# Fitting a nanobody to an acidic face of an Immunity 22 family protein

This site on an Immunity 22 family protein from Gammaproteobacteria mixes many carboxylates with aromatic rings. Burying a carboxylate costs it its water, so a binder must offer something in exchange while also fitting the rings alongside. All structures and outcomes here are model predictions, and none comes from an experiment.

Target sequence: MIQCNSLTDLINLSIDKGDDLNCWIYTNISTWNNSPSSAKFFFIDEDEVYDMADDEVYETENGGYLPLTLRELDLYPWFESGTLVGVIENASITQAPGQNEVDRFIFAANYYREYDDFYDYPDTSA

Starting nanobody: QVQLVESGGGLVQVGGSLRLSCVVSGSVSSLNQMGWYRQAPGKRREMVADIRFRDRITYAGSVKGRFTISRDNAKKTSYLQMNNVKPEDTGVYYCRLMTNNEYWGQGTQVTVSS

Folding the sequences together gives this model.
């Protein structure tokens, strides 16, 4: 399990390793919706959770399992790790993002979550 | 409303093959991530196979090389081809769709007989 405590950390990790992590990213959805810069992100491999003892996990409302130590965080699936890499690439976001890139990331992530598709940015490279 | 309906379960002999289908109905803009899970009696539901963005595929170690997941986005359908089945493959197989929400089918029974 890998934890990111900021959007910058999340973006940097996703650019660096996101295609190789092959897991779901969990967050508190209320925090993401109301104050995305305050959200924390958890990369959780289902195989690792599956190998945990029955008393080390809890069953989520939807029938999945998470580590018991995370129960109080009210975590919910937010993005698959490879999908988030796609969001970052489509939005042309780079490592060490400035605030404008972070704001662009928030928009792009919310768009994808609402429409199950990437935002169509105008083509300015012609 | 989004609904997932599994089909294709049944009895199959050890070493045999079976193909499961999951059809998605209702308003979804795309099939972002679809997966197959299974549950044996007295055990937790476990991931079997998952197909994600850009057709990235993950298999549980116990089925790798024997099972194949695929999808047809035009038909809103996911498939699980089960080859060389073993007794430990017996269980209820559930289809899962992950978008900005999580949807499950009602399950289809697969029984592997010797």

Numbering is sequential along each chain and follows no antibody scheme. Initially, binder Q33 and M98 rest on target W24, while binder R44, R54, R56 and R96 pair with target D54, E89, D19 and E46, respectively. Each trial modifies the best design so far, called the incumbent.

## Trial 1: F53T/T58K/N100S

F53T/T58K/N100S comes out ahead of the start in the prediction and becomes the incumbent. In CDR2, F53 lies against target T83 and F118; the smaller threonine gives up F118 but hydrogen bonds to the side chain and backbone of T83. Binder T58 has no lasting partner, whereas lysine reaches target N22 and forms salt bridges with D45 and E46. In CDR3, S100 keeps the backbone hydrogen bond to target R113 and adds packing.

Target E46 also trades binder Y37 and R96 for R52. Better polar pairing plausibly explains the gain, but no single change can be credited.

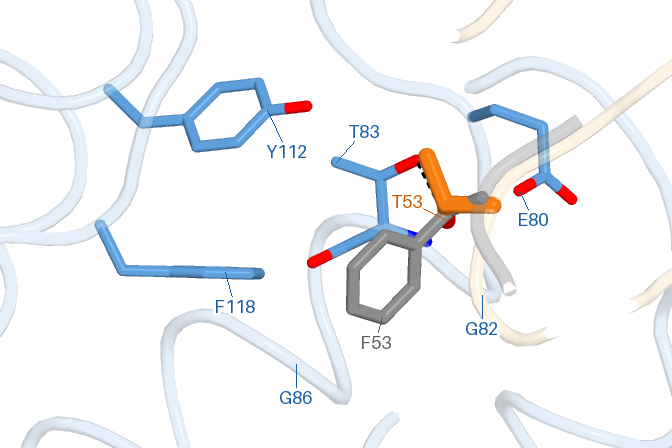
F53T near target T83 and F118, with the old side chain gray, the new one orange and target residues blue. Dashes in these pictures mark polar contacts in a single prediction; the text counts only contacts that most of the models share.

## Trial 2: V28I/S29Y/R54N

V28I/S29Y/R54N is far inferior by the score, and the model cannot place the binder reliably. In the incumbent, CDR1's V28 has no steady contact, S29 hydrogen bonds to target D116, and CDR2's R54 pairs with target D19 and E89 while lying along G82, V85 and G86. Asparagine lacks arginine's charge and reach, and tyrosine may crowd D116, though these effects are not separated here.

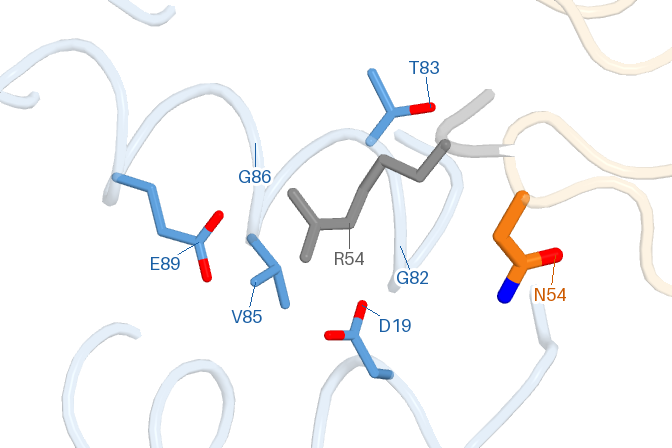
R54N with target D19, G82, V85, G86 and E89.

## Trial 3: S29N/R56Y/E102D

S29N/R56Y/E102D comes out behind in the prediction. Binder position 29 goes from hydrogen bonding with target D116 to grazing it. CDR2's R56 hydrogen bonds to target N22 and pairs with E80, while tyrosine merely rests on N22. In CDR3, the shorter D102 leaves target N62 for Y76. Losing a charge pair is a plausible cost, and binder R52 also loses its bridge to target E46.

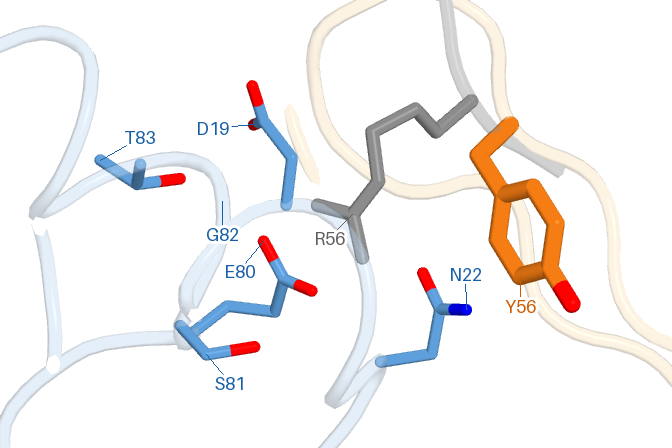
R56Y with target D19, N22 and E80.

## Trial 4: T99N

T99N is about level by the score, so the incumbent stays. Threonine in CDR3 packs against target D116, which asparagine only brushes. A few polar links go too, including binder K58 to target E46. The tie suggests that this threonine's packing matters little.

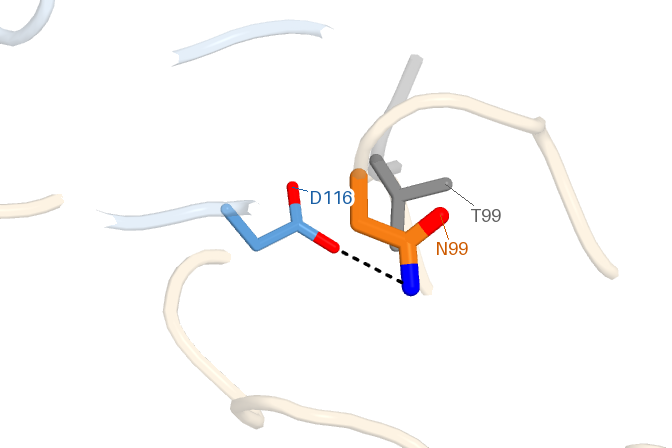
T99N beside target D116.

## Trial 5: R52S

With R52S, the design falls far behind in the prediction and has no dependable docking position. This CDR2 arginine hydrogen bonds to target N22, packs against N22 and E80, and forms a salt bridge with E46. Serine is neutral and too short to span those partners. As a lone change, it shows how heavily this incumbent relies on R52.

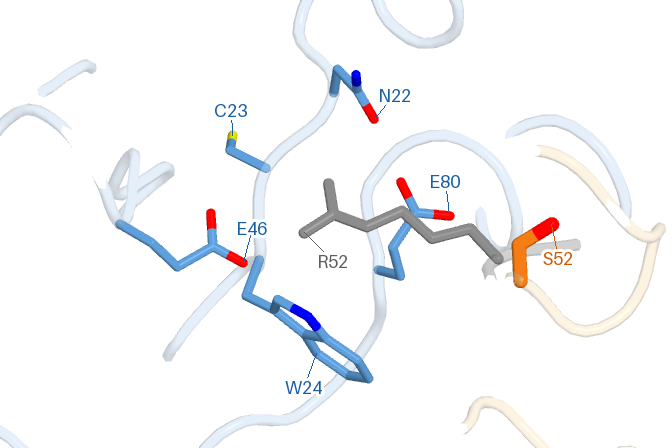
R52S laid onto the earlier design's pose, with target N22, E46 and E80.

## Trial 6: R54H/K58Q/T99R

R54H/K58Q/T99R is inferior by a large margin, with no trustworthy complex predicted. Mostly neutral histidine and neutral glutamine replace the CDR2 cations serving target D19/E89 and D45/E46. The arginine added in CDR3, where threonine touches target D116, does not rescue the design. Charge placement probably matters, although that arginine could itself be a poor fit.

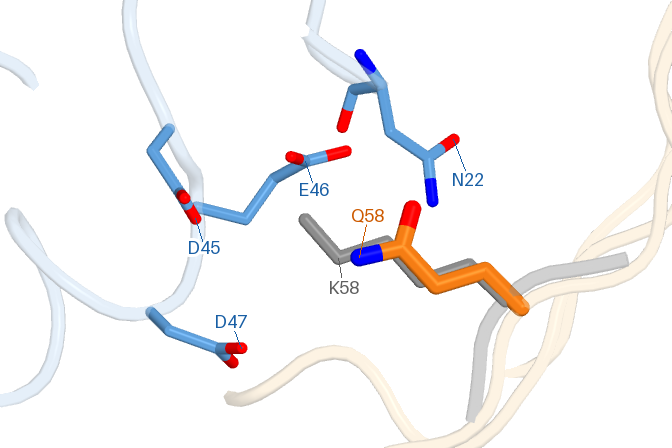
K58Q laid onto the earlier design's pose, with target N22, D45, E46 and D47.

## Trial 7: R54N

R54N alone comes out behind in the prediction. Asparagine retains neither the salt bridges to target D19 and E89 nor the packing along G82, V85 and G86. The binder shifts, and its T53 leaves target T83, suggesting that R54 helps seat the whole loop. The setback is smaller than in trial 2, so the CDR1 changes probably added harm there.

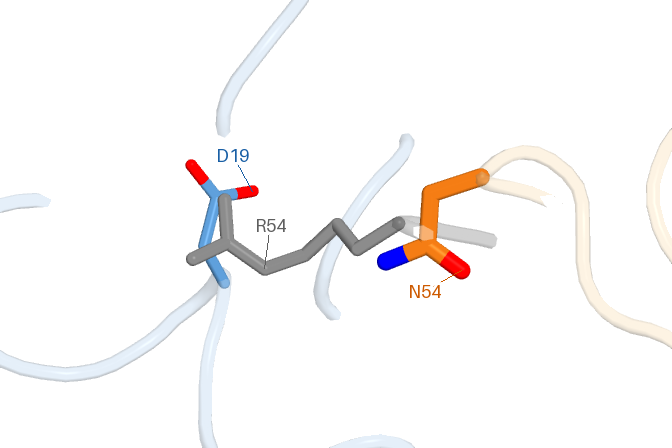
R54N near target D19, with the old binder laid onto the new pose.

## Trial 8: T53I/K58T/S100N

By the score, T53I/K58T/S100N is inferior to the incumbent. Isoleucine branches like threonine and still packs on target T83, but has no hydroxyl for hydrogen bonding. The other changes restore starting residues: T58 loses target N22, D45 and E46, and N100 only skims P77 and R113. This supports the polar reading of trial 1 without ranking its parts.

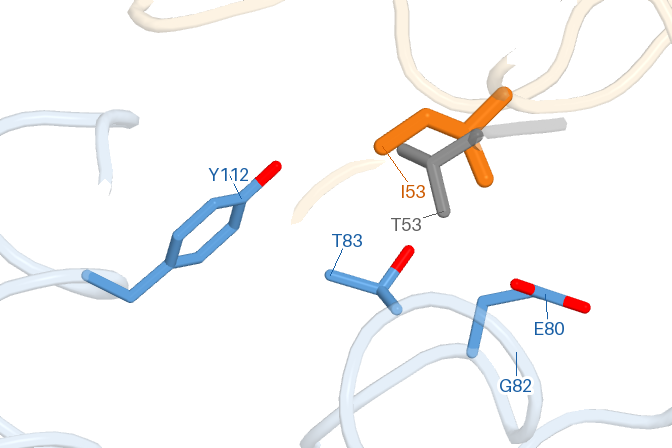
T53I with target E80, G82, T83 and Y112.

## Trial 9: S29N

S29N leaves the prediction essentially unchanged and is not kept. The binder's hydrogen bond to target D116 gives way to packing on neighbouring Y115. This CDR1 position apparently accepts either small polar residue, which points to R56Y, E102D or the combination as the trouble in trial 3.

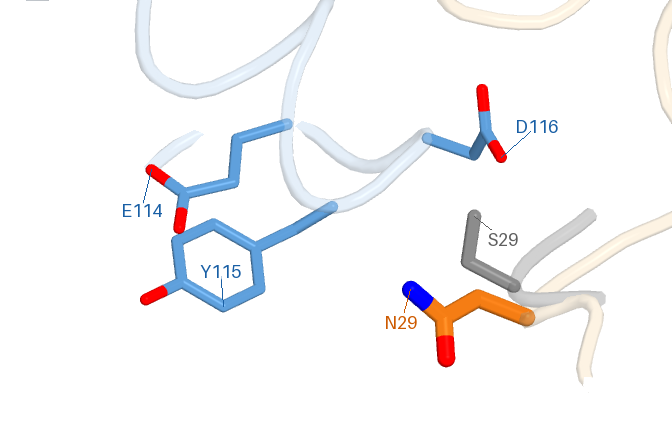
S29N with target E114, Y115 and D116.

## Trial 10: R52N/R54N/R96Y

R52N/R54N/R96Y lands far behind in the prediction, without a credible pose. It removes the CDR2 arginines that pair with target E46, D19 and E89, each already costly to replace alone. CDR3's R96 only grazes target W24 in the incumbent, and the tyrosine's own effect cannot be read from this result.

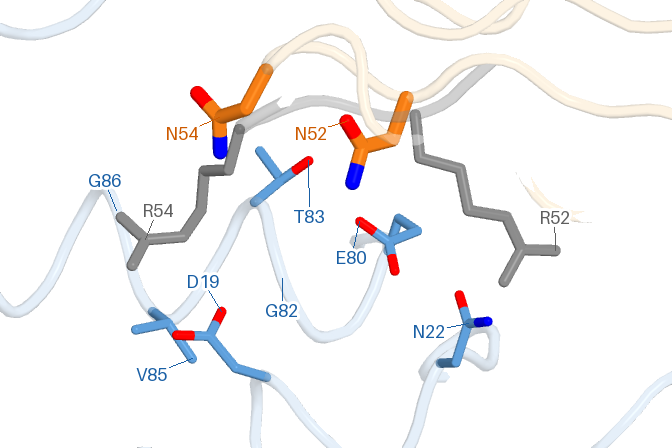
R52N and R54N laid onto the earlier design's pose, with target D19, N22, E80 and T83.

## Trial 11: R54T

R54T is inferior by the score. Like asparagine, threonine finds no lasting partner where arginine reaches target D19 and E89. Again the binder shifts, its T53 leaves target T83, and its R52 loses E46. The shared pattern suggests that polarity cannot substitute for length and positive charge here.

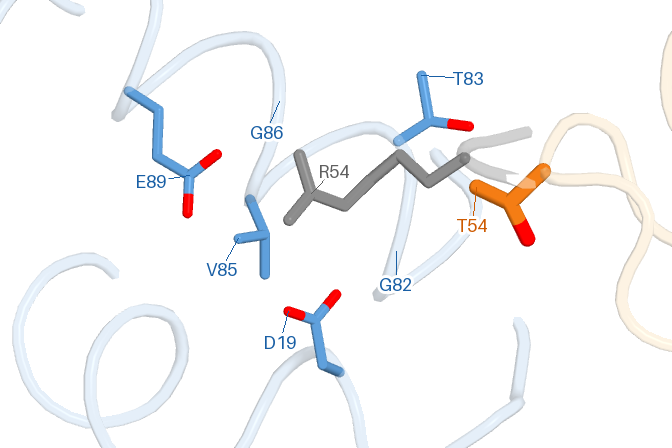
R54T with target D19, T83 and E89.

## Trial 12: S30R/T99N/N101G

S30R/T99N/N101G is superior by the score and becomes the incumbent. CDR1's S30 simply touches target D116; arginine adds a hydrogen bond to its backbone and a salt bridge to D117. In CDR3, position 99 leaves D116 to brush target W24, and position 101, previously without a steady contact, now grazes P77.

The pose moves as well. Binder Q33 gains target E46 and framework R45 gains E59 and Y65, while binder R52 loses its bonds to N22 and E46. A cation beside an acidic loop is an attractive explanation, especially as T99N alone was neutral, but glycine's flexibility may also help.

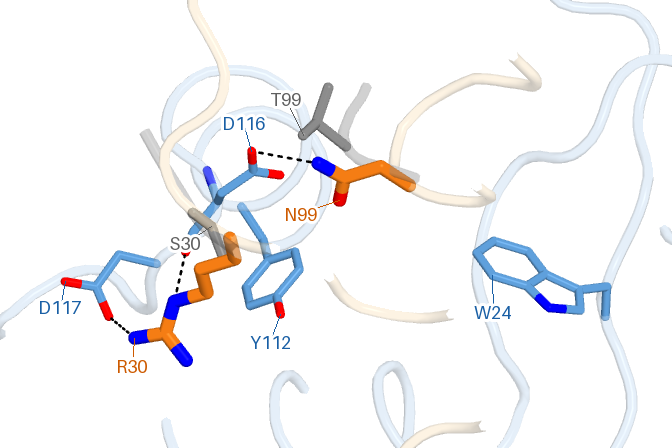
S30R and T99N with target W24, Y112, D116 and D117.

## Trial 13: R30S/R54G/S100G

R30S/R54G/S100G comes out far behind the new incumbent in the prediction. Binder position 30 loses target D116 and D117, and position 54 loses D19. Glycine at 100 makes only glancing contacts around target W24 and R113, where serine was already marginal. Losing salt bridges from both CDR1 and CDR2 probably accounts for much of the drop.

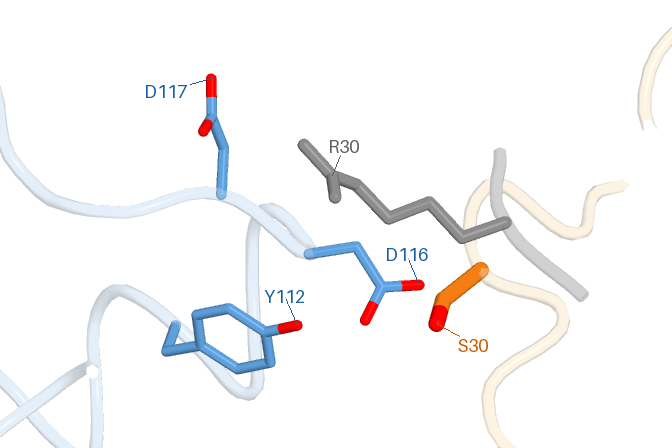
R30S with target Y112, D116 and D117.

## Trial 14: T53Y/R56N/M98W

T53Y/R56N/M98W is inferior by the score. Binder T53, by now hydrogen bonded to target E80, becomes a tyrosine lying across G82, T83, G86 and F118. Asparagine at 56 loses target N22 and E80. Tryptophan at 98 keeps target W24 but swaps P77 for W78. The pose shifts, and binder Q33 loses its hydrogen bonds to W24 and E46. The added aromatic packing apparently fails to repay the lost polar contacts.

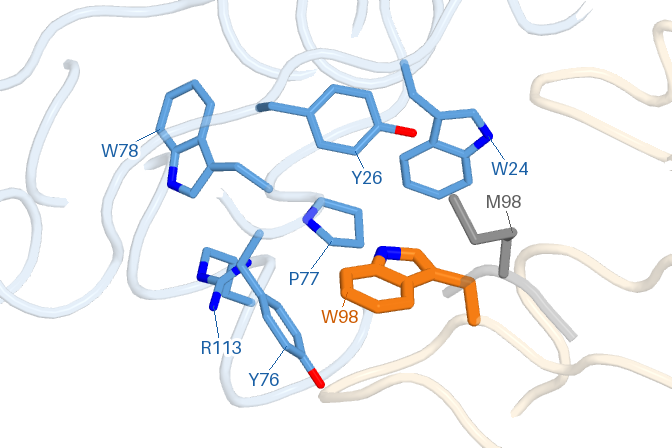
M98W with target W24, P77 and W78.

## Trial 15: R30L/K58N/S100G

The prediction puts R30L/K58N/S100G far behind. Leucine offers nothing to target D116 and D117 and loses contact. Binder K58, now paired with target D47, becomes an asparagine that hydrogen bonds to N22 instead, and binder R52 loses D47 too. Position 100 still only brushes target R113. Lost charge pairing is the likely cause, although S100G appears both here and in trial 13 and cannot be cleared.

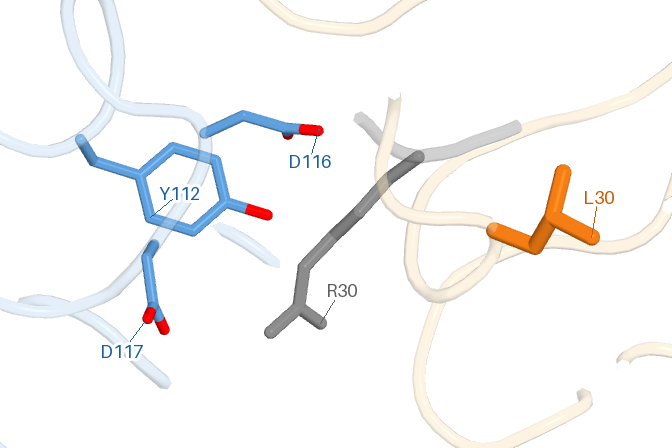
R30L with target Y112, D116 and D117.

## Trial 16: N32Q

N32Q comes out ahead in the prediction and is kept. Asparagine in CDR1 scarcely reaches target Y112, whereas glutamine packs on W24 and T83 and hydrogen bonds to T83. Binder S29 also gains a backbone hydrogen bond to target D116. The gain belongs to this change alone, probably because an extra methylene brings the same amide within reach of a partner.

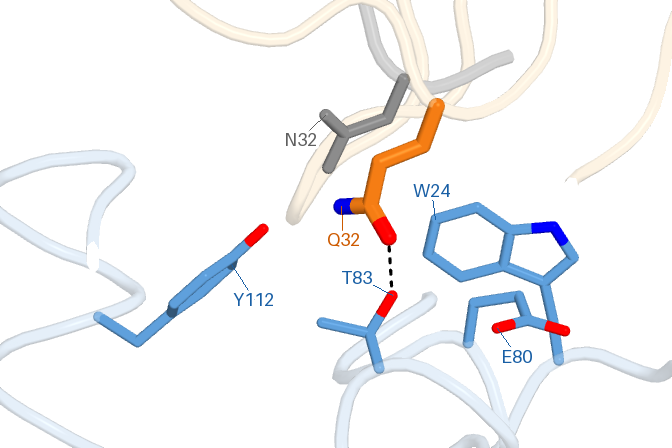
N32Q with target W24, T83 and Y112.

## What this target wants

The best design carries S30R/N32Q/F53T/T58K/T99N/N100S/N101G. It is far superior to the start by the score, and its interface is predicted with confidence.

Final sequence: QVQLVESGGGLVQVGGSLRLSCVVSGSVSRLQQMGWYRQAPGKRREMVADIRTRDRIKYAGSVKGRFTISRDNAKKTSYLQMNNVKPEDTGVYYCRLMNSGEYWGQGTQVTVSS

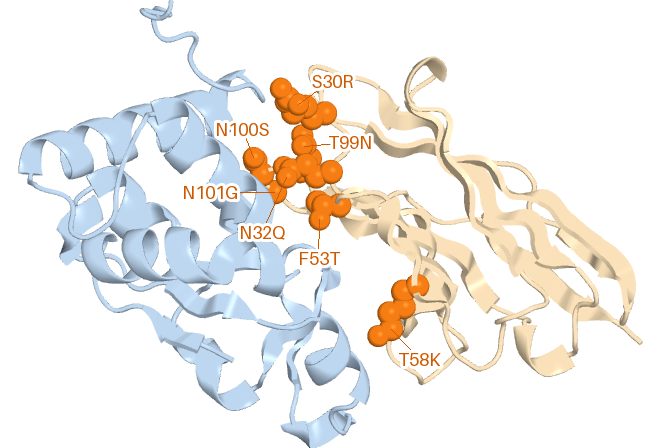
The whole final complex, with the target pale blue, the binder pale orange and side chains that differ from the start as orange spheres.

The predictions favor long, positive side chains in CDR2: binder R52 and K58 at target D47, and R54 at D19. Single changes support R52 and R54 directly, while the case for K58 and R56 rests on combinations. Arginine at 30 is also favored in combination, though it has no steady contact in the final model.

Around target W24, the favored arrangement is flexible side chains of moderate size: binder Q32, Q33 and M98, with Q32 also bonding to T83. Small polar residues suit the neighbouring sites, with binder T53 at target E80 and binder S29 and N99 at D116. Framework R44 and CDR3's R96 pair with target D54 and E46, but neither was tested alone.

The predictions argue most clearly against short, neutral replacements for the CDR2 cations. More tentatively, they disfavor trading hydrogen bonds or salt bridges for hydrophobic bulk.